Biochemist: The target is an iron-binding CDGSH-type zinc finger domain-containing protein from Gemmatimonadetes, and the binder is a 90-residue minibinder.

Target: MTANGCIVHCGGDGPLLVRSPLRVRTAGAEDGIAKPKAALCRCGKSANKPFCDGAHRDIEFRAAGPIDTSRATSESESESEAAAPSGEEAGEAVVTAHANGPLHFDGVVEISGEGHEGSARFRQPWLCRCGASSNKPFCDGSHKEIGFEAEGL

Starting design: LTKEELKELKEFAEWAMKNRDKMDISEMITIIEFLEFDKNDERMEEFHKKLRKAKGVSPSSPEGKKLIEEFKELLKELIKELDEELKKLQ

Predicted starting complex, target first:
Amino acid sequence: MTANGCIVHCGGDGPLLVRSPLRVRTAGAEDGIAKPKAALCRCGKSANKPFCDGAHRDIEFRAAGPIDTSRATSESESESEAAAPSGEEAGEAVVTAHANGPLHFDGVVEISGEGHEGSARFRQPWLCRCGASSNKPFCDGSHKEIGFEAEGL
Amino acid sequence: LTKEELKELKEFAEWAMKNRDKMDISEMITIIEFLEFDKNDERMEEFHKKLRKAKGVSPSSPEGKKLIEEFKELLKELIKELDEELKKLQ
Repeated sequence: MTANGCIVHCGGDGPLLVRSPLRVRTAGAEDGIAKPKAALCRCGKSANKPFCDGAHRDIEFRAAGPIDTSRATSESESESEAAAPSGEEAGEAVVTAHANGPLHFDGVVEISGEGHEGSARFRQPWLCRCGASSNKPFCDGSHKEIGFEAEGL
Repeated sequence: LTKEELKELKEFAEWAMKNRDKMDISEMITIIEFLEFDKNDERMEEFHKKLRKAKGVSPSSPEGKKLIEEFKELLKELIKELDEELKKLQ
């Protein structure tokens, strides 16, 4: 049971692979689209944002490399006593695609990726979908600099 | 791949098989992204390319229905292969 967290794998030069059940909130679907797994665009070029449509292969998107763990949370912090075990419904992460901006993951997210051994946990992470972050998979504000446009909430 | 990872892939492929008639092209691409665990799998790469060229095709059209049938056949092959790999680990 991974009911207290969301599992994301950064597949090298491809989408964010959410390996656990989620709801994806976006323009036209404010209550969320339920999926057992999802591939979420992070290259900025999908015609079906926030979902991957394969465009990353056409633009030769590059995102391989180590994941910055400086903001990772400890296991004890991620299981804080300050609230119920996560405050989330069991087994289902909520992801919100923000208008012209990043993806927000509600809760604790375990992130792994090619070129980085192991995984780390992050609380309430903001993940890049514009393709331009210098700290992939995390948002660093580059979407504003490149004028990224995408529907969202 | 671990035994747990193989089980997860098989379960997802089976879910995709059950729900294929409700999918558009982009959803099929998403599923291929998850199921393409071997970067050298030419049939997966070739189908992924075919799907990318067919973006915008209605799943209810003759062309869309043909792609769903190809997707079905690919999923059947993958599930069989995953079953075989799981047996090797027992």

How does this design sit on the target?

Structural biologist: It has no reliable placement, so its contacts can't be assigned. All structures here, and all verdicts on whether binding strengthens, weakens or holds, come from computation rather than measurement.

Biochemist: The first step is E33→W, in the binder's second helix. What happens?

Structural biologist: Predicted affinity falls. Trading the acid for a bulky aromatic leaves the placement uncertain, and the starting design remains the current lead.

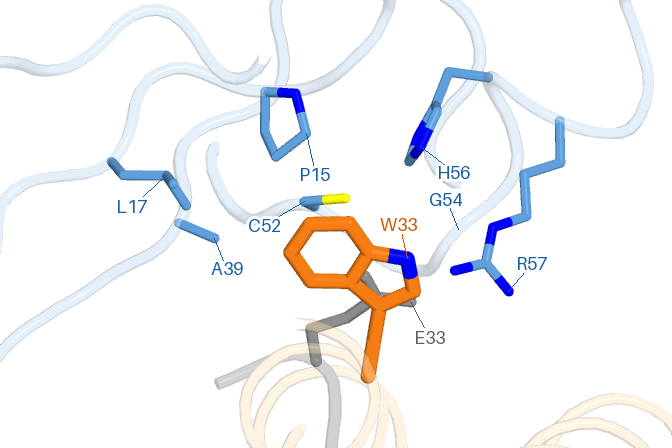
E33→W near target P15, H56 and R57, with the old side chain gray, the new one orange and target residues blue. Dashes in these pictures mark polar contacts in a single prediction; the description keeps to bonds found in a majority of the models.

Biochemist: What about F12→W/F34→V, enlarging an aromatic in the first helix and removing one from the second?

Structural biologist: Again predicted affinity falls, with no dependable pose to show which substitution matters.

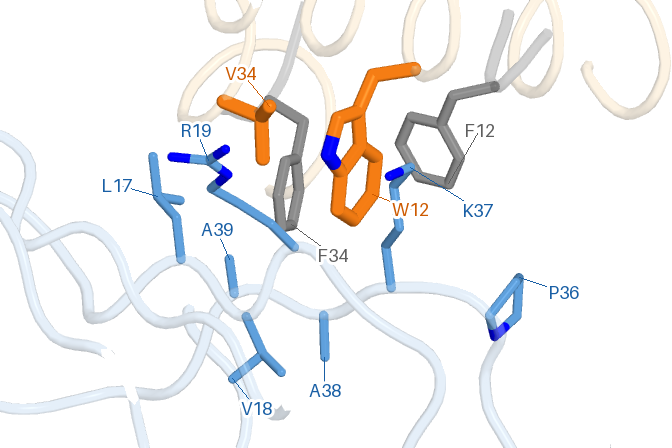
F12→W/F34→V with target L17, R19, P36 and K37.

Biochemist: And E8→R/K39→N, in the first helix and a loop?

Structural biologist: The pair adds net positive charge, and predicted affinity drops. The binder still has no settled position.

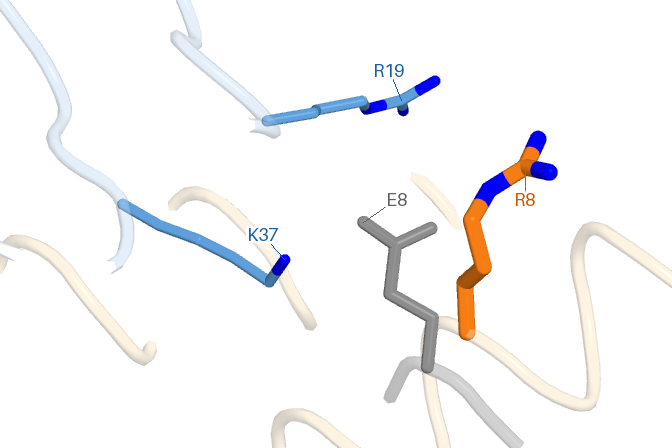
E8→R with target R19 and K37.

Biochemist: E5→D/E27→K shortens an acid in the first helix and reverses a charge in the second.

Structural biologist: Predicted affinity falls here too, without trustworthy contacts to explain it.

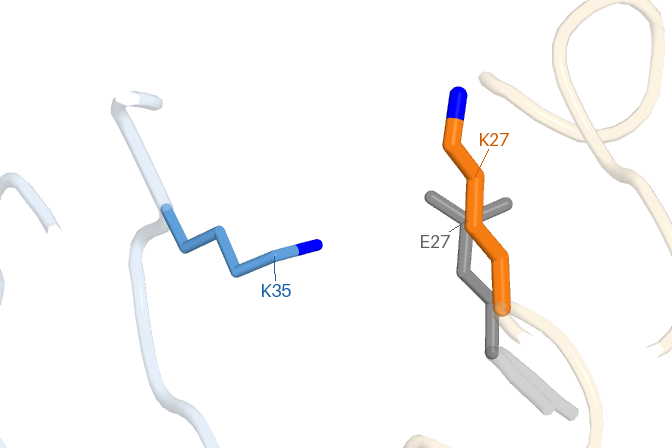
E27→K with target K35.

Biochemist: Does E33→D, which keeps the charge, behave differently?

Structural biologist: It also lowers predicted affinity. Side-chain length may matter here, though the pose is too uncertain to show why.

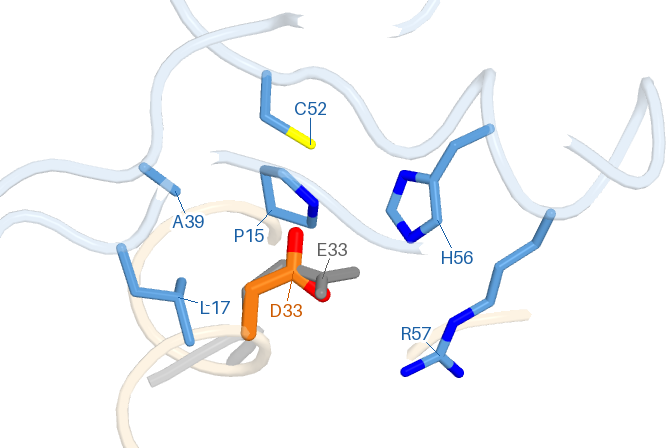
E33→D with target P15, H56 and R57.

Biochemist: Suppose the second helix takes neutral residues, with E27→A/E33→Q?

Structural biologist: Down goes predicted affinity. Glutamine keeps glutamate's length without its charge, but the placement is unresolved and A27 could be responsible.

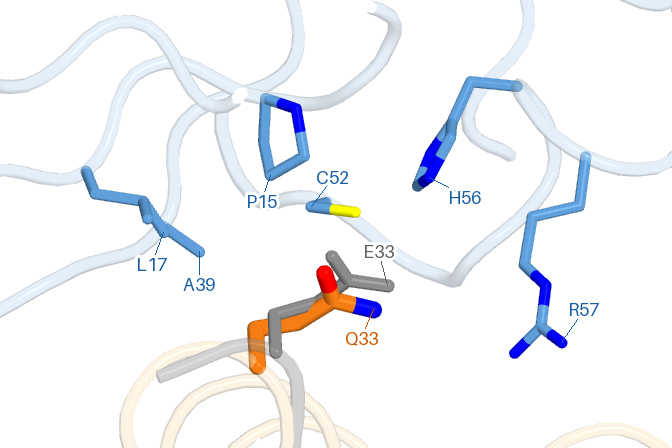
E33→Q with target C52, H56 and R57.

Biochemist: I29→V trims a methyl group from that helix.

Structural biologist: Predicted affinity holds about steady and no clear pose emerges, so I29 stays.

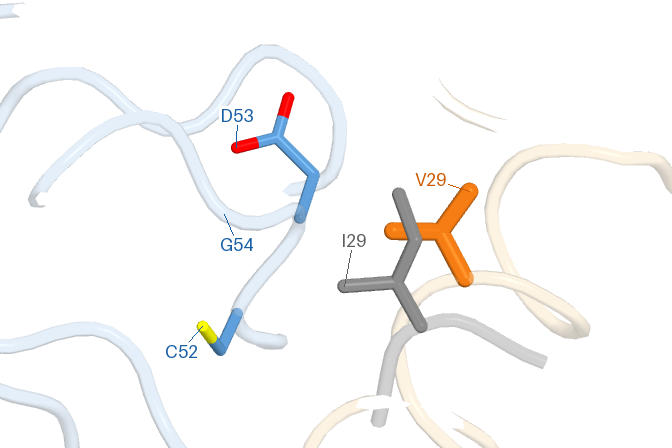
I29→V with target C52, D53 and G54.

Biochemist: How about E36→Y, further along?

Structural biologist: There is little change in predicted affinity or in the doubt over placement. E36 is kept.

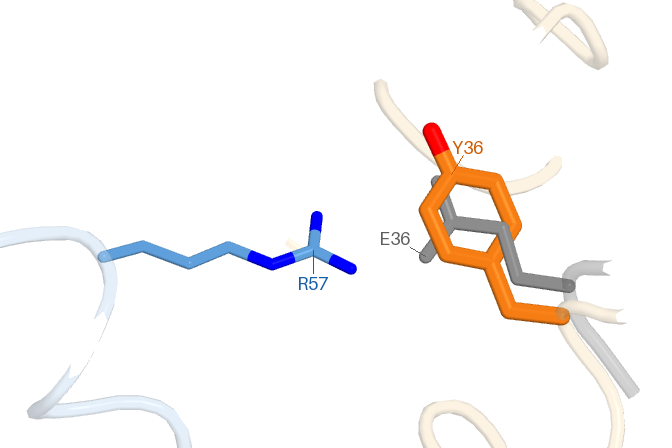
E36→Y with target R57.

Biochemist: E33→R/F34→R puts positive charges side by side.

Structural biologist: Predicted affinity falls, and no convincing interface forms. The starting design is still the current lead.

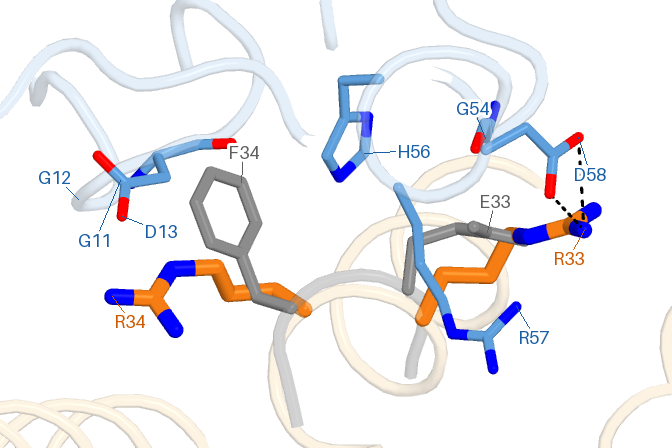
E33→R/F34→R with target D13, H56, R57 and D58.

Biochemist: Next is E5→I/F37→Y, in the first and second helices. Neither old residue has an assignable partner.

Structural biologist: Predicted affinity rises, and the binder takes a defined position. Y37 rests against target H9, G11 and L17 and hydrogen-bonds to target H9 and E114, while I5 only grazes target R19. The added hydroxyl plausibly anchors the ring at this partly polar patch, although neither substitution is tested alone. Both enter the current lead.

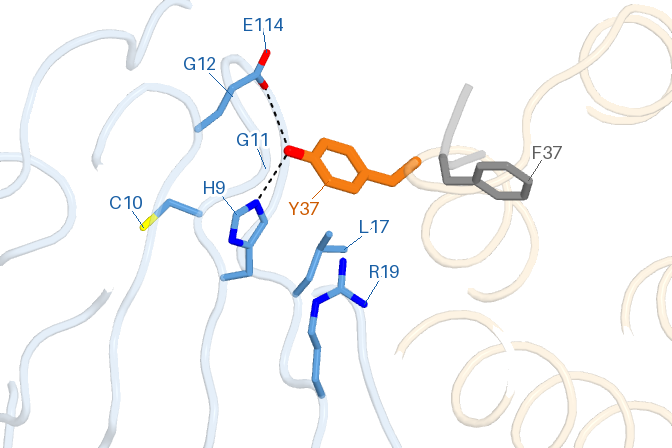
F37→Y with target H9, G11, L17 and E114.

Biochemist: Then E8→S/E27→K. What do those glutamates touch in this pose?

Structural biologist: E8 lies against target R19 and K37, forming a salt bridge with the arginine, and E27 brushes target K35 and N48. With the substitutions, predicted affinity falls sharply and the defined pose is lost. Serine cannot make that salt bridge, and K27 would face a target lysine, so either could hurt.

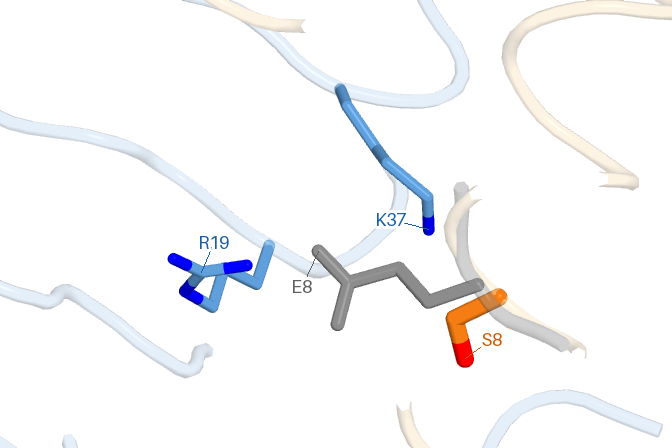
E8→S with target R19 and K37.

Biochemist: And E8→K/F34→I?

Structural biologist: E8 has those same partners, and F34 nestles among target L17, R19, K37, A38 and A39. The fall in predicted affinity is again large, leaving no reliable placement. Lysine probably repels the basic pair, while isoleucine offers less surface than the ring. Their effects can't be separated, and both are discarded.

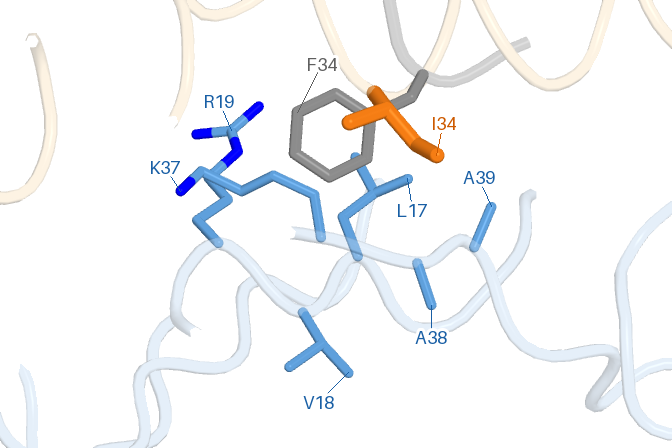
F34→I with target L17, R19, K37, A38 and A39.

Biochemist: What does F12→Y/T30→N do?

Structural biologist: Beforehand, F12 leans on target P36 and K37, and T30 touches target A39 and hydrogen-bonds to the backbone of target C52. Predicted affinity rises greatly. Y12 keeps the same partners, while N30 keeps threonine's and adds a hydrogen bond to the backbone of target A39. Binder F34 also reaches target V18. An amide can both donate and accept hydrogen bonds, which may suit this exposed backbone. The pair joins the current lead.

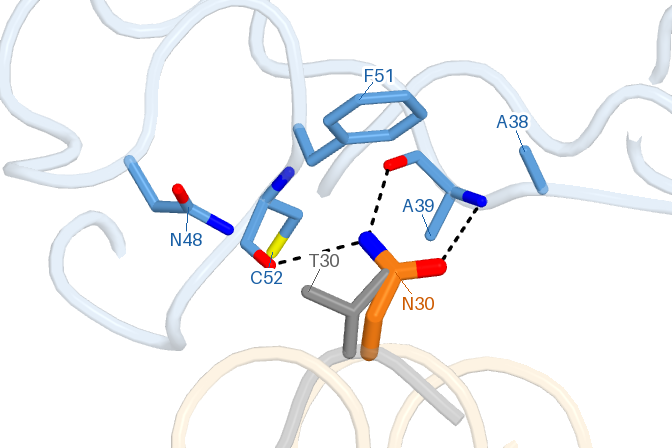
T30→N with target A39, F51 and C52.

Biochemist: S26→Y enlarges a second-helix residue that touches target N48.

Structural biologist: That raises predicted affinity. Y26 spreads across target A47, N48 and D53, probably covering surface that serine is too small to reach. It is carried forward.

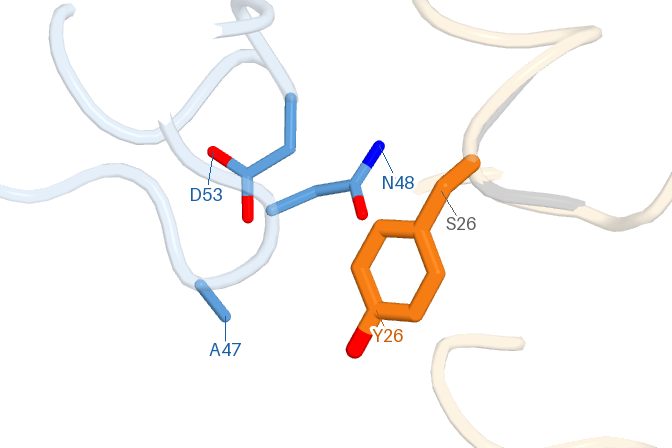
S26→Y with target A47, N48 and D53.

Biochemist: What about E33→V/E36→D?

Structural biologist: E33 sits against target P15 and C52 and hydrogen-bonds to target H56, and both glutamates form salt bridges with target R57. Predicted affinity falls. V33 keeps the packing but loses the polar interactions, whereas D36 retains its salt bridge and binder E45 gains one to the same arginine. Losing E33 is the likelier cause, consistent with the earlier substitutions there, though this pair doesn't isolate it. The current lead stands.

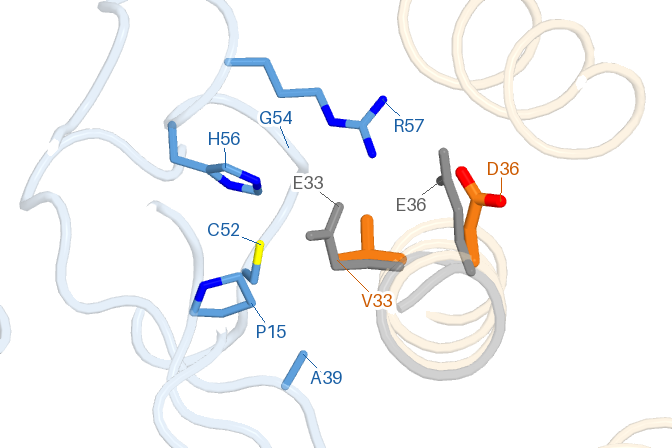
E33→V/E36→D with target P15, C52, H56 and R57.

Biochemist: N30→T restores threonine where asparagine bonds to the backbone of target A39 and C52.

Structural biologist: Predicted affinity falls steeply. T30 touches target A39 and F51 and still bonds to target C52, but the hydrogen bond to target A39 is gone. Since Y12 is still present, this isolates the value of asparagine, which probably lies in bridging separate stretches of backbone. N30 stays.

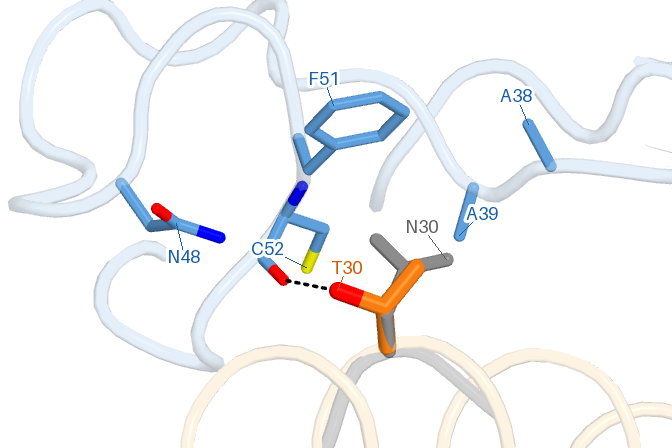
N30→T with target A39, F51 and C52.

Biochemist: L9→G removes a first-helix side chain that only skims target R19.

Structural biologist: Predicted affinity is essentially unchanged. G9 makes no lasting contact with the target, suggesting that leucine adds little to the interface. The current lead keeps L9.

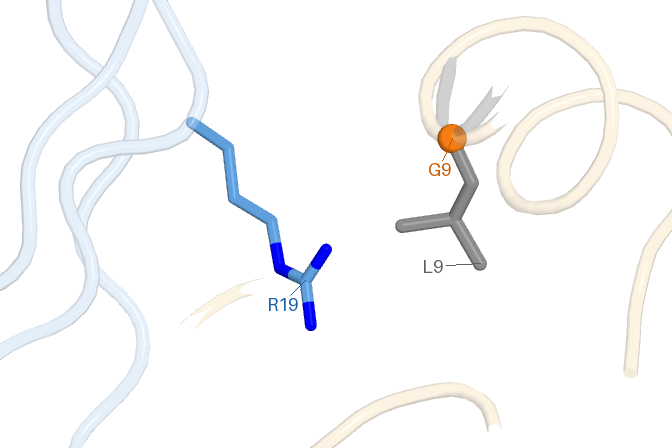
L9→G with target R19.

Biochemist: And R52→I, in the third helix? That arginine lies against target G54 and R57, close to a like charge.

Structural biologist: Predicted affinity falls despite the removal of that charge. I52 only brushes target D53 and G54, and binder E33 loses its packing on target P15 and its hydrogen bond to target H56. The long arginine may both cover the target and help position E33, outweighing any repulsion. R52 is retained.

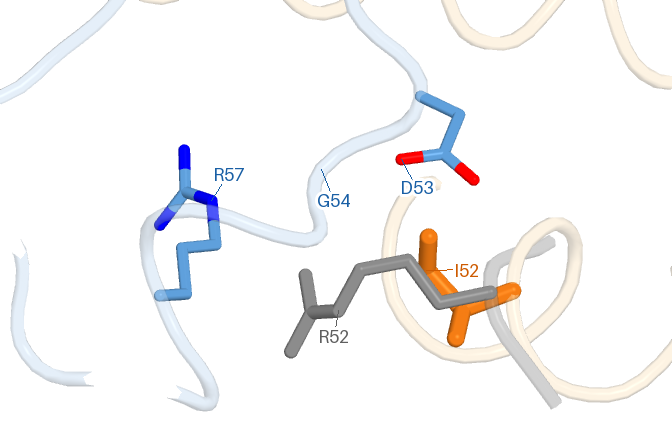
R52→I with target D53, G54 and R57.

Biochemist: Which design comes out best overall?

Structural biologist: The one carrying E5→I/F12→Y/S26→Y/T30→N/F37→Y. Its predicted affinity is far above that of the start, and its interface is modelled with confidence.

Final design: LTKEILKELKEYAEWAMKNRDKMDIYEMINIIEFLEYDKNDERMEEFHKKLRKAKGVSPSSPEGKKLIEEFKELLKELIKELDEELKKLQ

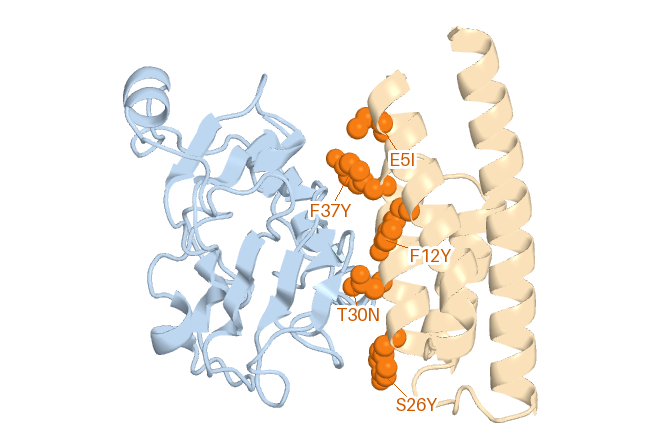
The whole final complex, with the target pale blue, the binder pale orange and side chains that differ from the start as orange spheres.

Biochemist: So what does this target want from a binder?

Structural biologist: The predictions favor a second helix that combines aromatic packing with well-placed polar groups. The clearest preference is asparagine at binder position 30, bonding to the backbone of target A39 and C52. Tyrosine at 26 covers target A47, N48 and D53. Less directly supported, because they change only in pairs, are phenylalanine at 34 on the patch around target L17, tyrosine at 37 reaching target H9 and E114, and an aromatic at 12 against target P36 and K37.

Acids meet the target's basic residues in the final model: binder E8 pairs with target R19 and K37, E27 with target K35, D38 with target R19, and E33 and E36 with target R57. The long R52 appears to support E33, while binder position 9 seems to contribute little.

The predictions argue against threonine at 30, isoleucine at 52 and replacing E33, even with aspartate. More tentatively, they disfavor positive charges at 8 or 27 and losing the ring at 34.